The target is a death-on-curing family toxin from a type II toxin-antitoxin system of Lactobacillaceae, with the sequence: MRYLTEQDYIDINEFVVSEVGGTTFGVQSQESLEVVVEIAKIEYFGNEMYPTIYSKAAIILQKITKKHVFQDGNKRTSYESAKIFLEDNGYFQDTSLTVPEIKEFVLQVTNSKDSEEVTVIIAEWFKRHFHRL

The starting design is a 67-residue minibinder with the sequence: IKELIRYLRDNPAEVRDFFSKNPLEAQEKAHEYYEEAEGASPSEKKELKRLLYFARGVGSTTAALDD

Here is the predicted structure of the unmutated complex.
């Protein structure tokens, strides 16, 4: 399993903010960033809390957007980080998935509760729209 | 490393097009290039990462998202 490093999250944030001409990239909450780096790997008595690739991508997306990890670009960074994580492990976005669908989904997550019930919904969304090649 | 960065910088649309048509190879190549660059300077590593994010289509679908 390939996991993103702390520097990967910082670099993704800088990239997505800079792509639209922004300059306010960078970490807002170092504590929250450290949570994101480790949360997908968490085990309890040898059992992963997020055992599927989709649940790992879900908790990455959810924590970046709900914990306000970065100064700017949290929505963009959250989706792109989860997508890169999935791709690094052989799972790729369906070509039929549209930009408006992605935007609506990320906005719904941003406005949702920071809860495990929502994590399950996010994981199911990734399972519908990403596939192993 | 300097030659790889020059190639990616000089051919961004062509590399992105190839990566989009060959997504599994794109992922494998990106990691191979990162591994080959472990001995490079910090600025070279950062530039390579930026060029490979562009080639992988990072941000192309989310540019319309507001913060």
């Amino acid at each position: 399993m390939r996991y993103l490093t702390e520097q990967d999250y910082i670099d993704i944030n800088e990239f997505v903010v800079s792509e639209v001409g922004g300059t306010t990239f960078g970490v807002q909450s170092q504590e929250s960033l450290e949570v994101v780096v480790e949360i997908a790997k968490i085990e309890y008595f040898g059992n992963e809390m997020y055992p599927t690739i989709y649940s790992k991508a879900a908790i990455i997306l959810q924590k970046i957007t709900k914990k306000h990890v970065f100064q700017d670009g949290n929505k963009r960074t959250s989706y792109e980080s989860a997508k890169i994580f999935l791709e690094d492990n052989g799972y790729f976005q369906d070509t039929s998935l549209t930009v408006p669908e992605i935007k609506e989904f990320v906005l719904q997550v941003t406005n949702s509760k920071d809860s495990e019930e929502v994590t399950v919904i996010i994981a199911e969304w990734f399972k519908r729209h990403f596939h192993r090649l | 490393i300097k030659e790889l960065i020059r190639y990616l910088r000089d051919n961004p649309a062509e590399v992105r097009d190839f990566f989009s048509k060959n997504p599994l190879e794109a992922q494998e190549k990106a990691h191979e290039y990162y591994e080959e660059a472990e001995g490079a300077s910090p600025s070279e590593k950062k530039e390579l990462k930026r060029l490979l994010y562009f080639a992988r289509g990072v941000g192309s679908t989310t540019a319309a998202l507001d913060d």

The site is mostly helical. The binder's third helix lies against target Arg2, Asp88, Phe92 and Leu133. Its fourth helix covers target Ile12, Phe15 and Ile84 and pairs basic side chains with the surrounding acids. Its C-terminal loop runs past target Glu80 and Val99 toward the stretch from Asp72 to Arg76.

All structures and binding changes described here are computational predictions, and none has been observed experimentally. Each round mutates the best binder so far, the incumbent, and is judged against it.

Round 1 combines Val58Ala and Thr62Asn in the binder's loop and gives a predicted loss. Val58 rests on target Phe15, Glu80 and Ile84, whereas alanine reaches only Phe15. Asn62 gives up the threonine's hydrogen bond to target Glu80 and its packing on Tyr79, and bonds instead to Glu19 and the Val16 backbone. These new contacts apparently do not compensate, although either mutation could be responsible.

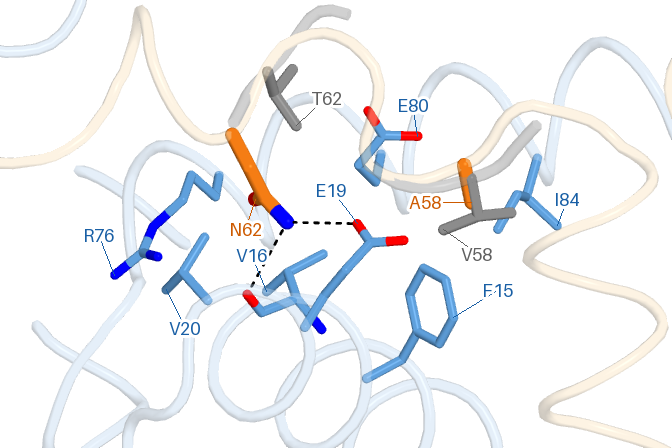
Val58Ala and Thr62Asn near target Phe15, Val16, Glu19, Glu80 and Ile84, with old side chains in gray, new ones in orange and target residues in blue. In every panel, a dashed line is a polar contact in that particular model; the text follows the consensus of the predictions, so the two can differ.

Round 2 tries Val58Ser and Thr62Asp, and the result is a predicted loss. Ser58 keeps target Phe15 and hydrogen-bonds to Glu80 but no longer touches Ile84. Asp62 places a negative charge beside target Glu80, where threonine supplies a hydrogen bond. Both charge repulsion and reduced nonpolar packing are plausible causes. The starting design remains the incumbent.

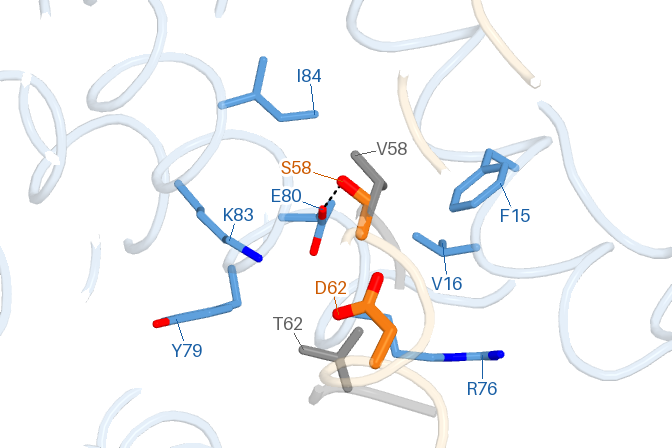
Val58Ser and Thr62Asp with target Phe15, Arg76, Tyr79, Glu80 and Ile84.

In round 3, Arg56Asn with Leu65Asp brings a large predicted loss. In the incumbent, Arg56 forms salt bridges with target Glu87 and Asp88, and Leu65 nestles among Lys75, Arg76, Lys103 and Val106. The variant cannot be placed reliably on the target, so its contacts are unknown. Aspartate may be a poor substitute for leucine against valine and the aliphatic parts of those basic side chains, but the pair does not isolate that effect.

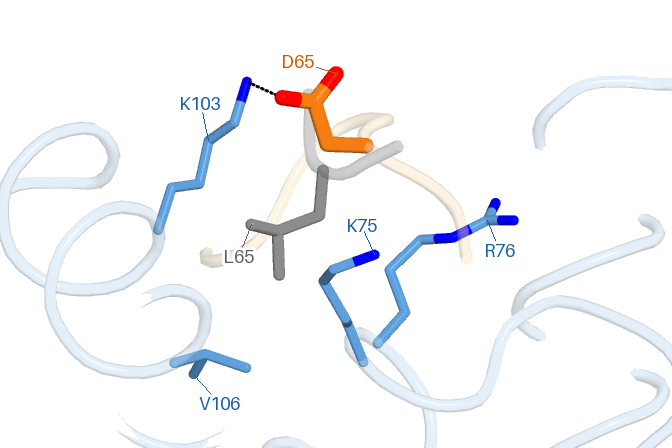
Leu65Asp with target Lys75, Arg76, Lys103 and Val106.

Round 4 introduces Gln27Arg and Tyr53Arg, for a large predicted loss. Gln27, in the third helix, hydrogen-bonds to the backbone of target Asp88 and touches Phe92. Tyr53, in the fourth, lies across target Asp11, Ile12, Phe15 and Ile84. No dependable binding arrangement emerges for the variant. A charged group in place of the ring on this largely hydrophobic patch is a possible cause.

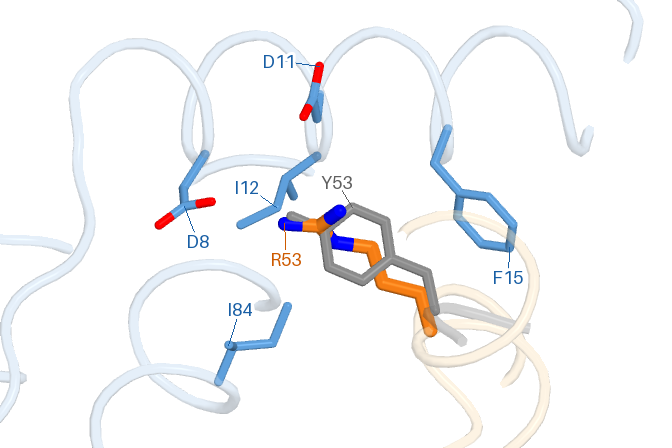
Tyr53Arg with target Asp11, Ile12, Phe15 and Ile84.

Round 5 pairs Arg56Ala with Val58Ala, and the predicted loss is large. The mutations remove the side chain that pairs with target Glu87 and Asp88 and shorten the one that reaches Ile84. The variant's position on the target is uncertain, and the cost cannot be divided between the two.

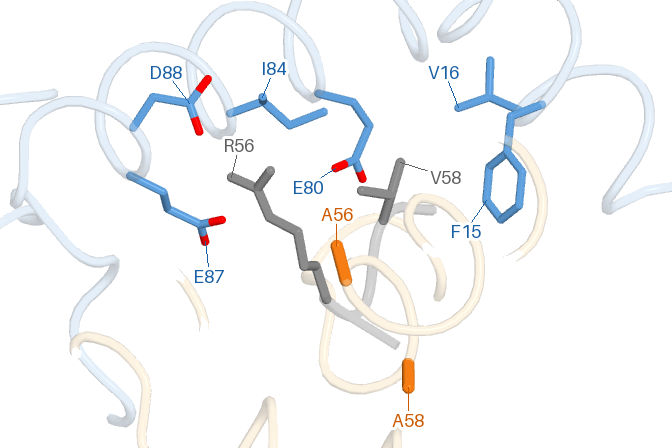
Arg56Ala and Val58Ala, with the variant overlaid on the earlier design's pose, near target Phe15, Ile84, Glu87 and Asp88.

Round 6 makes Asp67Pro at the binder's C terminus and leaves predicted binding essentially unchanged. Asp67 forms a salt bridge with target Arg76 and hydrogen bonds to the Gly73 and Asn74 backbone, but it also sits near the like charge of Asp72. Proline only grazes these residues. Relief of the repulsion may offset the lost bonds, or the terminus may contribute little. The incumbent stays.

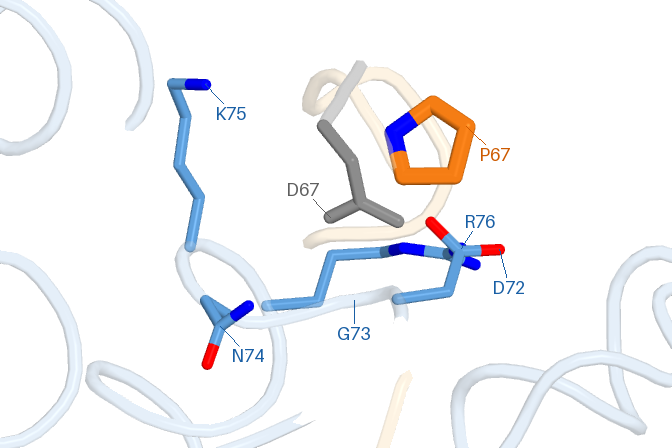
Asp67Pro with target Asp72, Gly73, Asn74 and Arg76.

In round 7, Thr61Asp yields a predicted gain. The threonine in the binder's loop touches only target Val99. Aspartate keeps that contact, extends to Ile102, and adds a salt bridge with Lys83 and a hydrogen bond to Gln93. The gain probably comes from engaging polar partners that the threonine leaves unused. This variant becomes the incumbent.

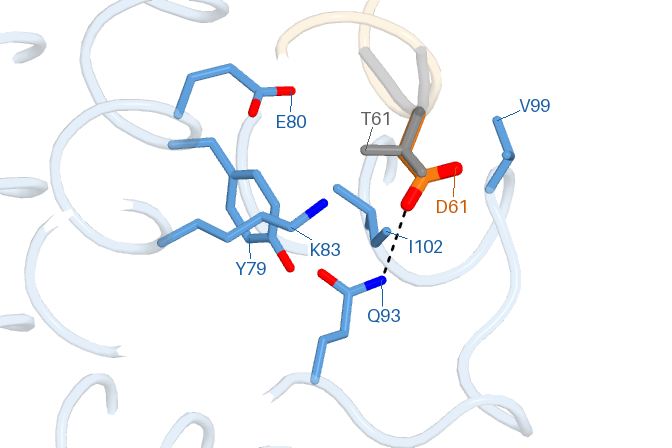
Thr61Asp with target Lys83, Gln93, Val99 and Ile102.

Round 8, Lys46Gln with Thr62Val, produces a predicted loss. Neutral Gln46, in the fourth helix, cannot maintain the lysine's salt bridge with target Glu14 and hardly meets it. Valine has nearly the shape of threonine and still contacts target Arg76, Tyr79 and Glu80, but it lacks the hydroxyl that bonds to Glu80. Each mutation removes a polar interaction, and either or both may matter.

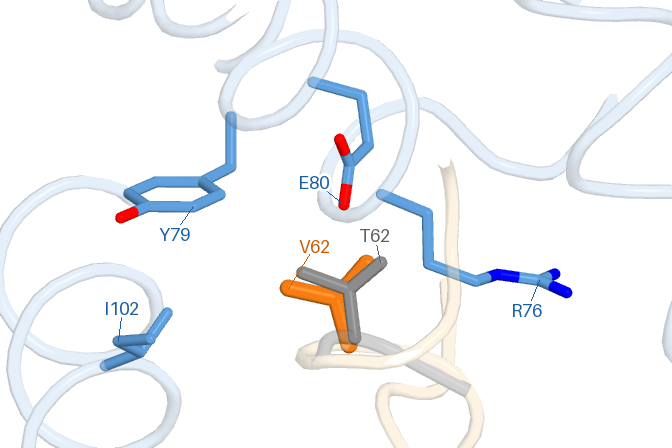
Thr62Val with target Arg76, Tyr79 and Glu80.

Round 9 tests Arg56Leu, with no appreciable predicted change. The salt bridges to target Glu87 and Asp88 disappear, and leucine finds no lasting partner. Binder Tyr53 also loses contact with target Ile84. The salt bridges thus seem dispensable, at least with leucine here, and their removal alone is unlikely to explain rounds 3 and 5. The incumbent keeps Arg56.

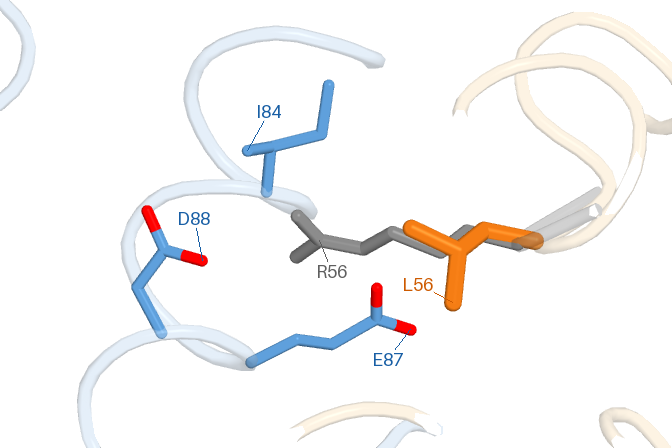
Arg56Leu with target Ile84, Glu87 and Asp88.

Round 10 combines Pro23Asn and Asp67Gln and ends in a predicted loss. Asn23, in the third helix, touches target Phe92 and Leu133 just as proline does, though a polar amide is probably less suited to them. Gln67 avoids the repulsion from target Asp72 but drops the incumbent's hydrogen bonds to Asn74 and the Lys75 backbone. The terminus tolerates proline in round 6, which casts some suspicion on position 23 without settling the matter.

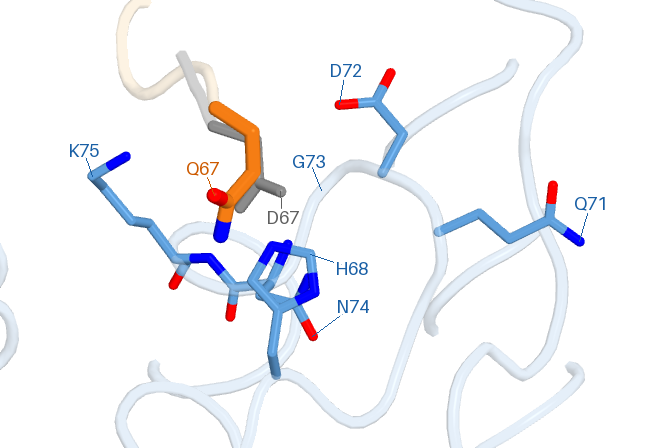
Asp67Gln with target Asp72, Gly73, Asn74 and Lys75.

In round 11, Lys49His causes a predicted loss. From the fourth helix, Lys49 forms salt bridges with target Asp8 and Asp11. Histidine is shorter and mostly uncharged at neutral pH, and it makes only marginal contact with them. This acidic pair appears to need both the reach and the charge of lysine.

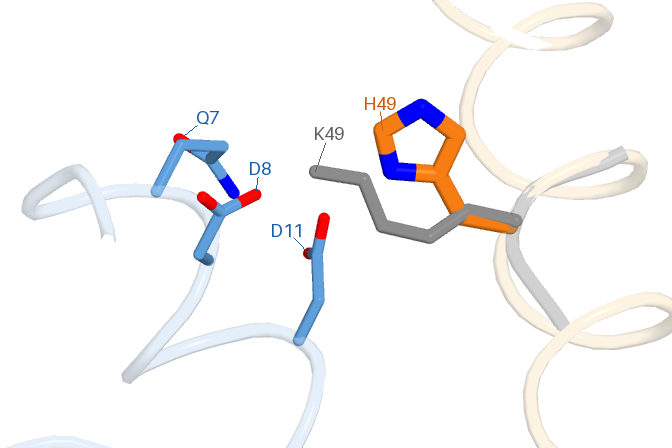
Lys49His with target Asp8 and Asp11.

Round 12 makes Tyr53Arg on its own and incurs a large predicted loss. Arginine still touches target Asp11 and Phe15 but leaves Ile12 and Ile84, and it forms no salt bridge in return. Binder Lys49 also loses its packing against target Asp11. A flexible, charged side chain seems unable to replace the broad ring on this patch, and this mutation could by itself account for round 4.

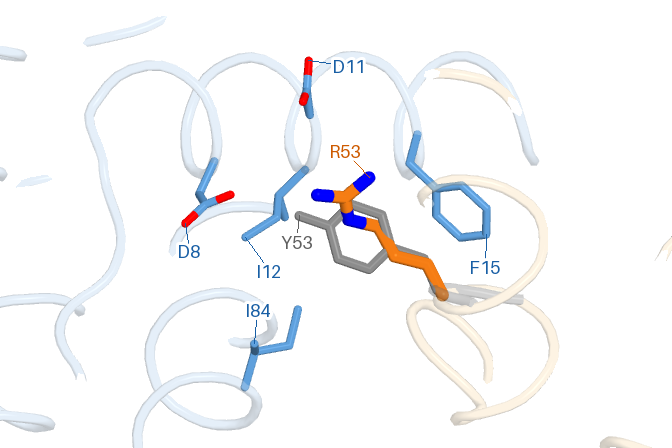
Tyr53Arg with target Asp8, Asp11, Ile12, Phe15 and Ile84.

With His31Asp, round 13 delivers a predicted gain. In the incumbent, this third-helix histidine lies against target Arg2 and hydrogen-bonds to it. Aspartate converts the contact to a salt bridge, and the complementary charge is the likely benefit. Elsewhere, binder Gln27 gains a hydrogen bond to the backbone of target Glu87, and binder Leu65 reaches target Leu107. The new incumbent carries Asp31 and Asp61.

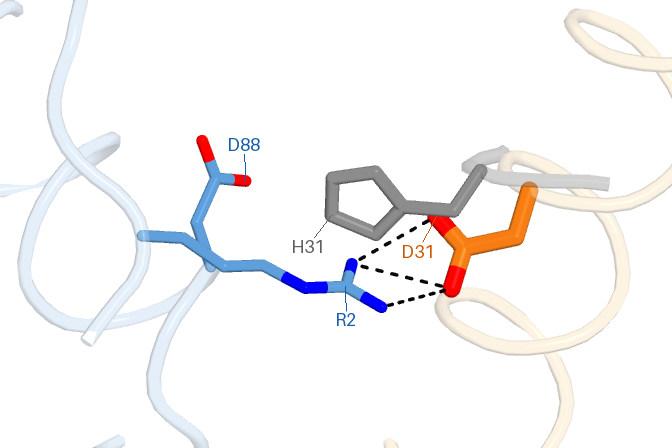
His31Asp with target Arg2 and Asp88.

Round 14 introduces Asp61Ala, at a predicted loss. Alanine can neither pair with target Lys83 nor bond to Gln93, and it only brushes Val99 and Ile102. The result supports the inference from round 7 that these contacts make position 61 useful.

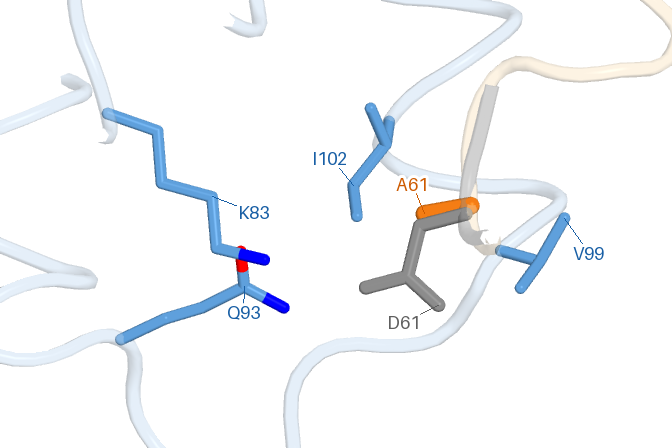
Asp61Ala with target Lys83, Gln93, Val99 and Ile102.

A predicted loss follows Asp31Trp in round 15. Tryptophan lies against target Arg2, but the salt bridge is gone, as is the hydrogen bond from binder Gln27 to the target Glu87 backbone. Aromatic rings can stack favorably on arginine, yet this one appears to be better served by an opposite charge.

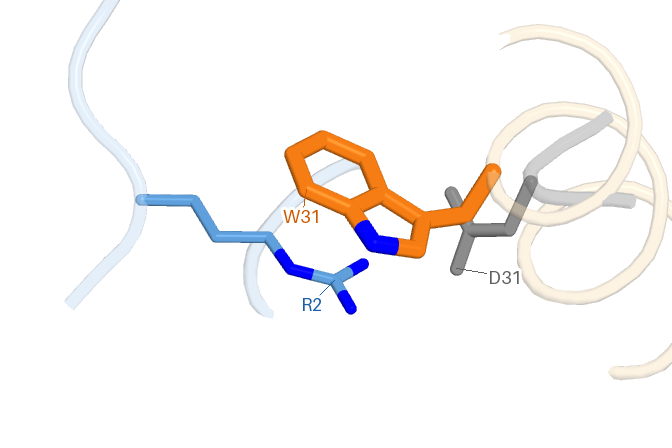
Asp31Trp with target Arg2.

Round 16 tries Tyr53Met and shows a predicted loss. Methionine retains target Asp11, Ile12 and Phe15 but not Ile84. That contact also lapses in round 9 without evident cost, so it is an incomplete explanation. The milder loss than with arginine suggests that nonpolar character helps, while the flat aromatic ring supplies something more.

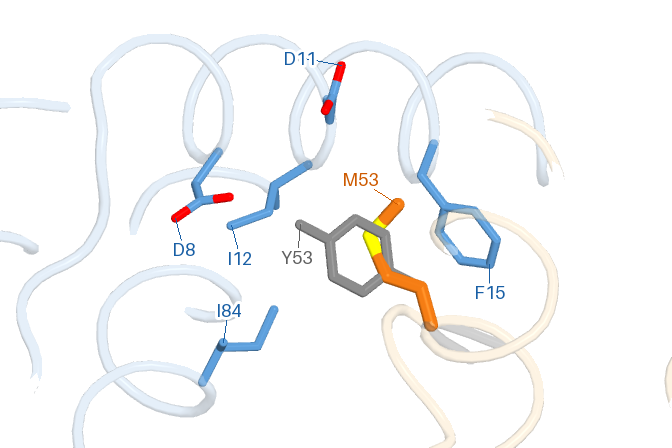
Tyr53Met with target Asp11, Ile12, Phe15 and Ile84.

Round 17 brings together Gln27Val and Asp61Ser for a predicted gain. Val27 trades the glutamine's hydrogen bonds to the target Glu87 and Asp88 backbone for packing on Glu87 and Phe92. Ser61 gives up the salt bridge but hydrogen-bonds to target Lys83 and Gln93, and it rests on Tyr79 instead of Val99 and Ile102. Binder Thr62 gains a backbone hydrogen bond to target Glu80, while binder Tyr53 moves off Ile84. Neither mutation can be credited alone, though position 61 seems able to engage its partners without a charge. Both pass into the incumbent.

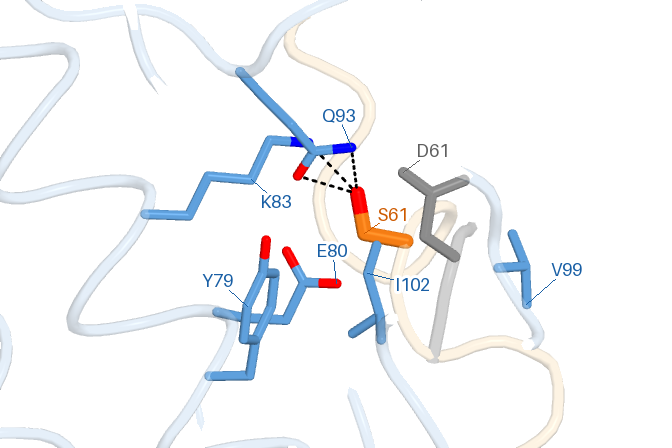
Asp61Ser with target Tyr79, Lys83, Gln93, Val99 and Ile102.

In round 18, Pro23Ile leads to a large predicted loss. Proline contacts target Phe92 and Leu133, whereas isoleucine keeps only Phe92. Binder Leu24 also loses Leu133, and binder Thr62 loses its backbone bond to target Glu80. Since isoleucine is itself hydrophobic, proline's compact shape or its constraint on the backbone may be what matters. The contacts only partly explain the size of the loss.

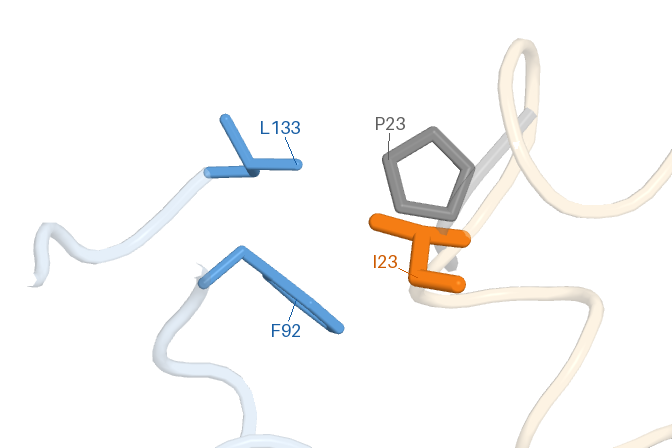
Pro23Ile with target Phe92 and Leu133.

Round 19 applies Tyr53Arg to the current incumbent, and a large predicted loss results. Tyrosine here covers target Asp11, Ile12 and Phe15, and with arginine the binder has no reliably modelled placement. The mutations adopted at positions 27 and 31 and the serine at 61 evidently do not make up for the missing ring.

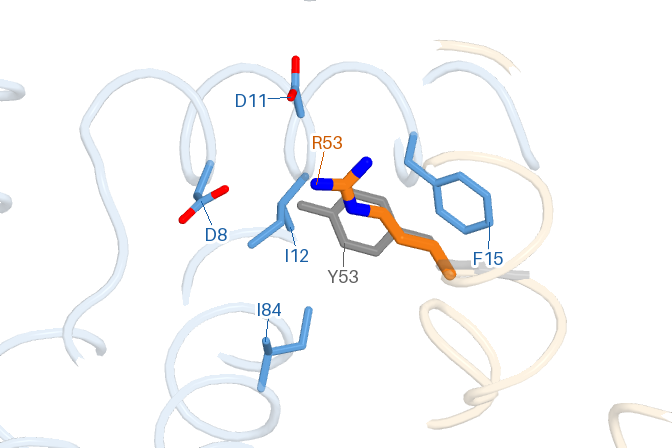
Tyr53Arg beside target Asp11, Ile12, Phe15 and Ile84.

The best design overall is the incumbent from round 17, which differs from the start by Gln27Val, His31Asp and Thr61Ser. It shows a large predicted gain over the starting design, and its interface is modelled with confidence. Its sequence is: IKELIRYLRDNPAEVRDFFSKNPLEAVEKADEYYEEAEGASPSEKKELKRLLYFARGVGSSTAALDD

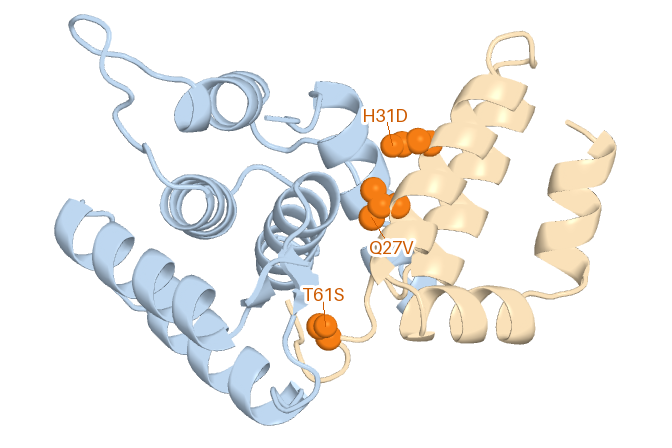
The final complex, with the target in pale blue, the binder in pale orange and the side chains that differ from the start as orange spheres.

For this target, the predictions favor a binder that covers two hydrophobic patches and matches the polar groups around them. The clearest preferences are for tyrosine at binder position 53, against target Ile12 and Phe15, and proline at 23, against target Phe92 and Leu133. They also favor a long basic side chain at 49 for target Asp8 and Asp11, an acid at 31 for target Arg2, and a small polar residue at 61, aspartate or serine, that bonds to target Lys83 and Gln93. Valine at 27 suits the best design but is tested only together with Ser61. Binder Lys46, Val58, Thr62 and Leu65 are worth retaining, although the evidence for each comes only from paired mutations.

Binder positions 56 and 67 appear more tolerant, accepting leucine and proline respectively with little predicted effect. The substitutions most clearly disfavored are arginine at 53 and isoleucine at 23, followed by methionine at 53, histidine at 49, tryptophan at 31 and alanine at 61. An acid at 62, beside target Glu80, is probably also best avoided.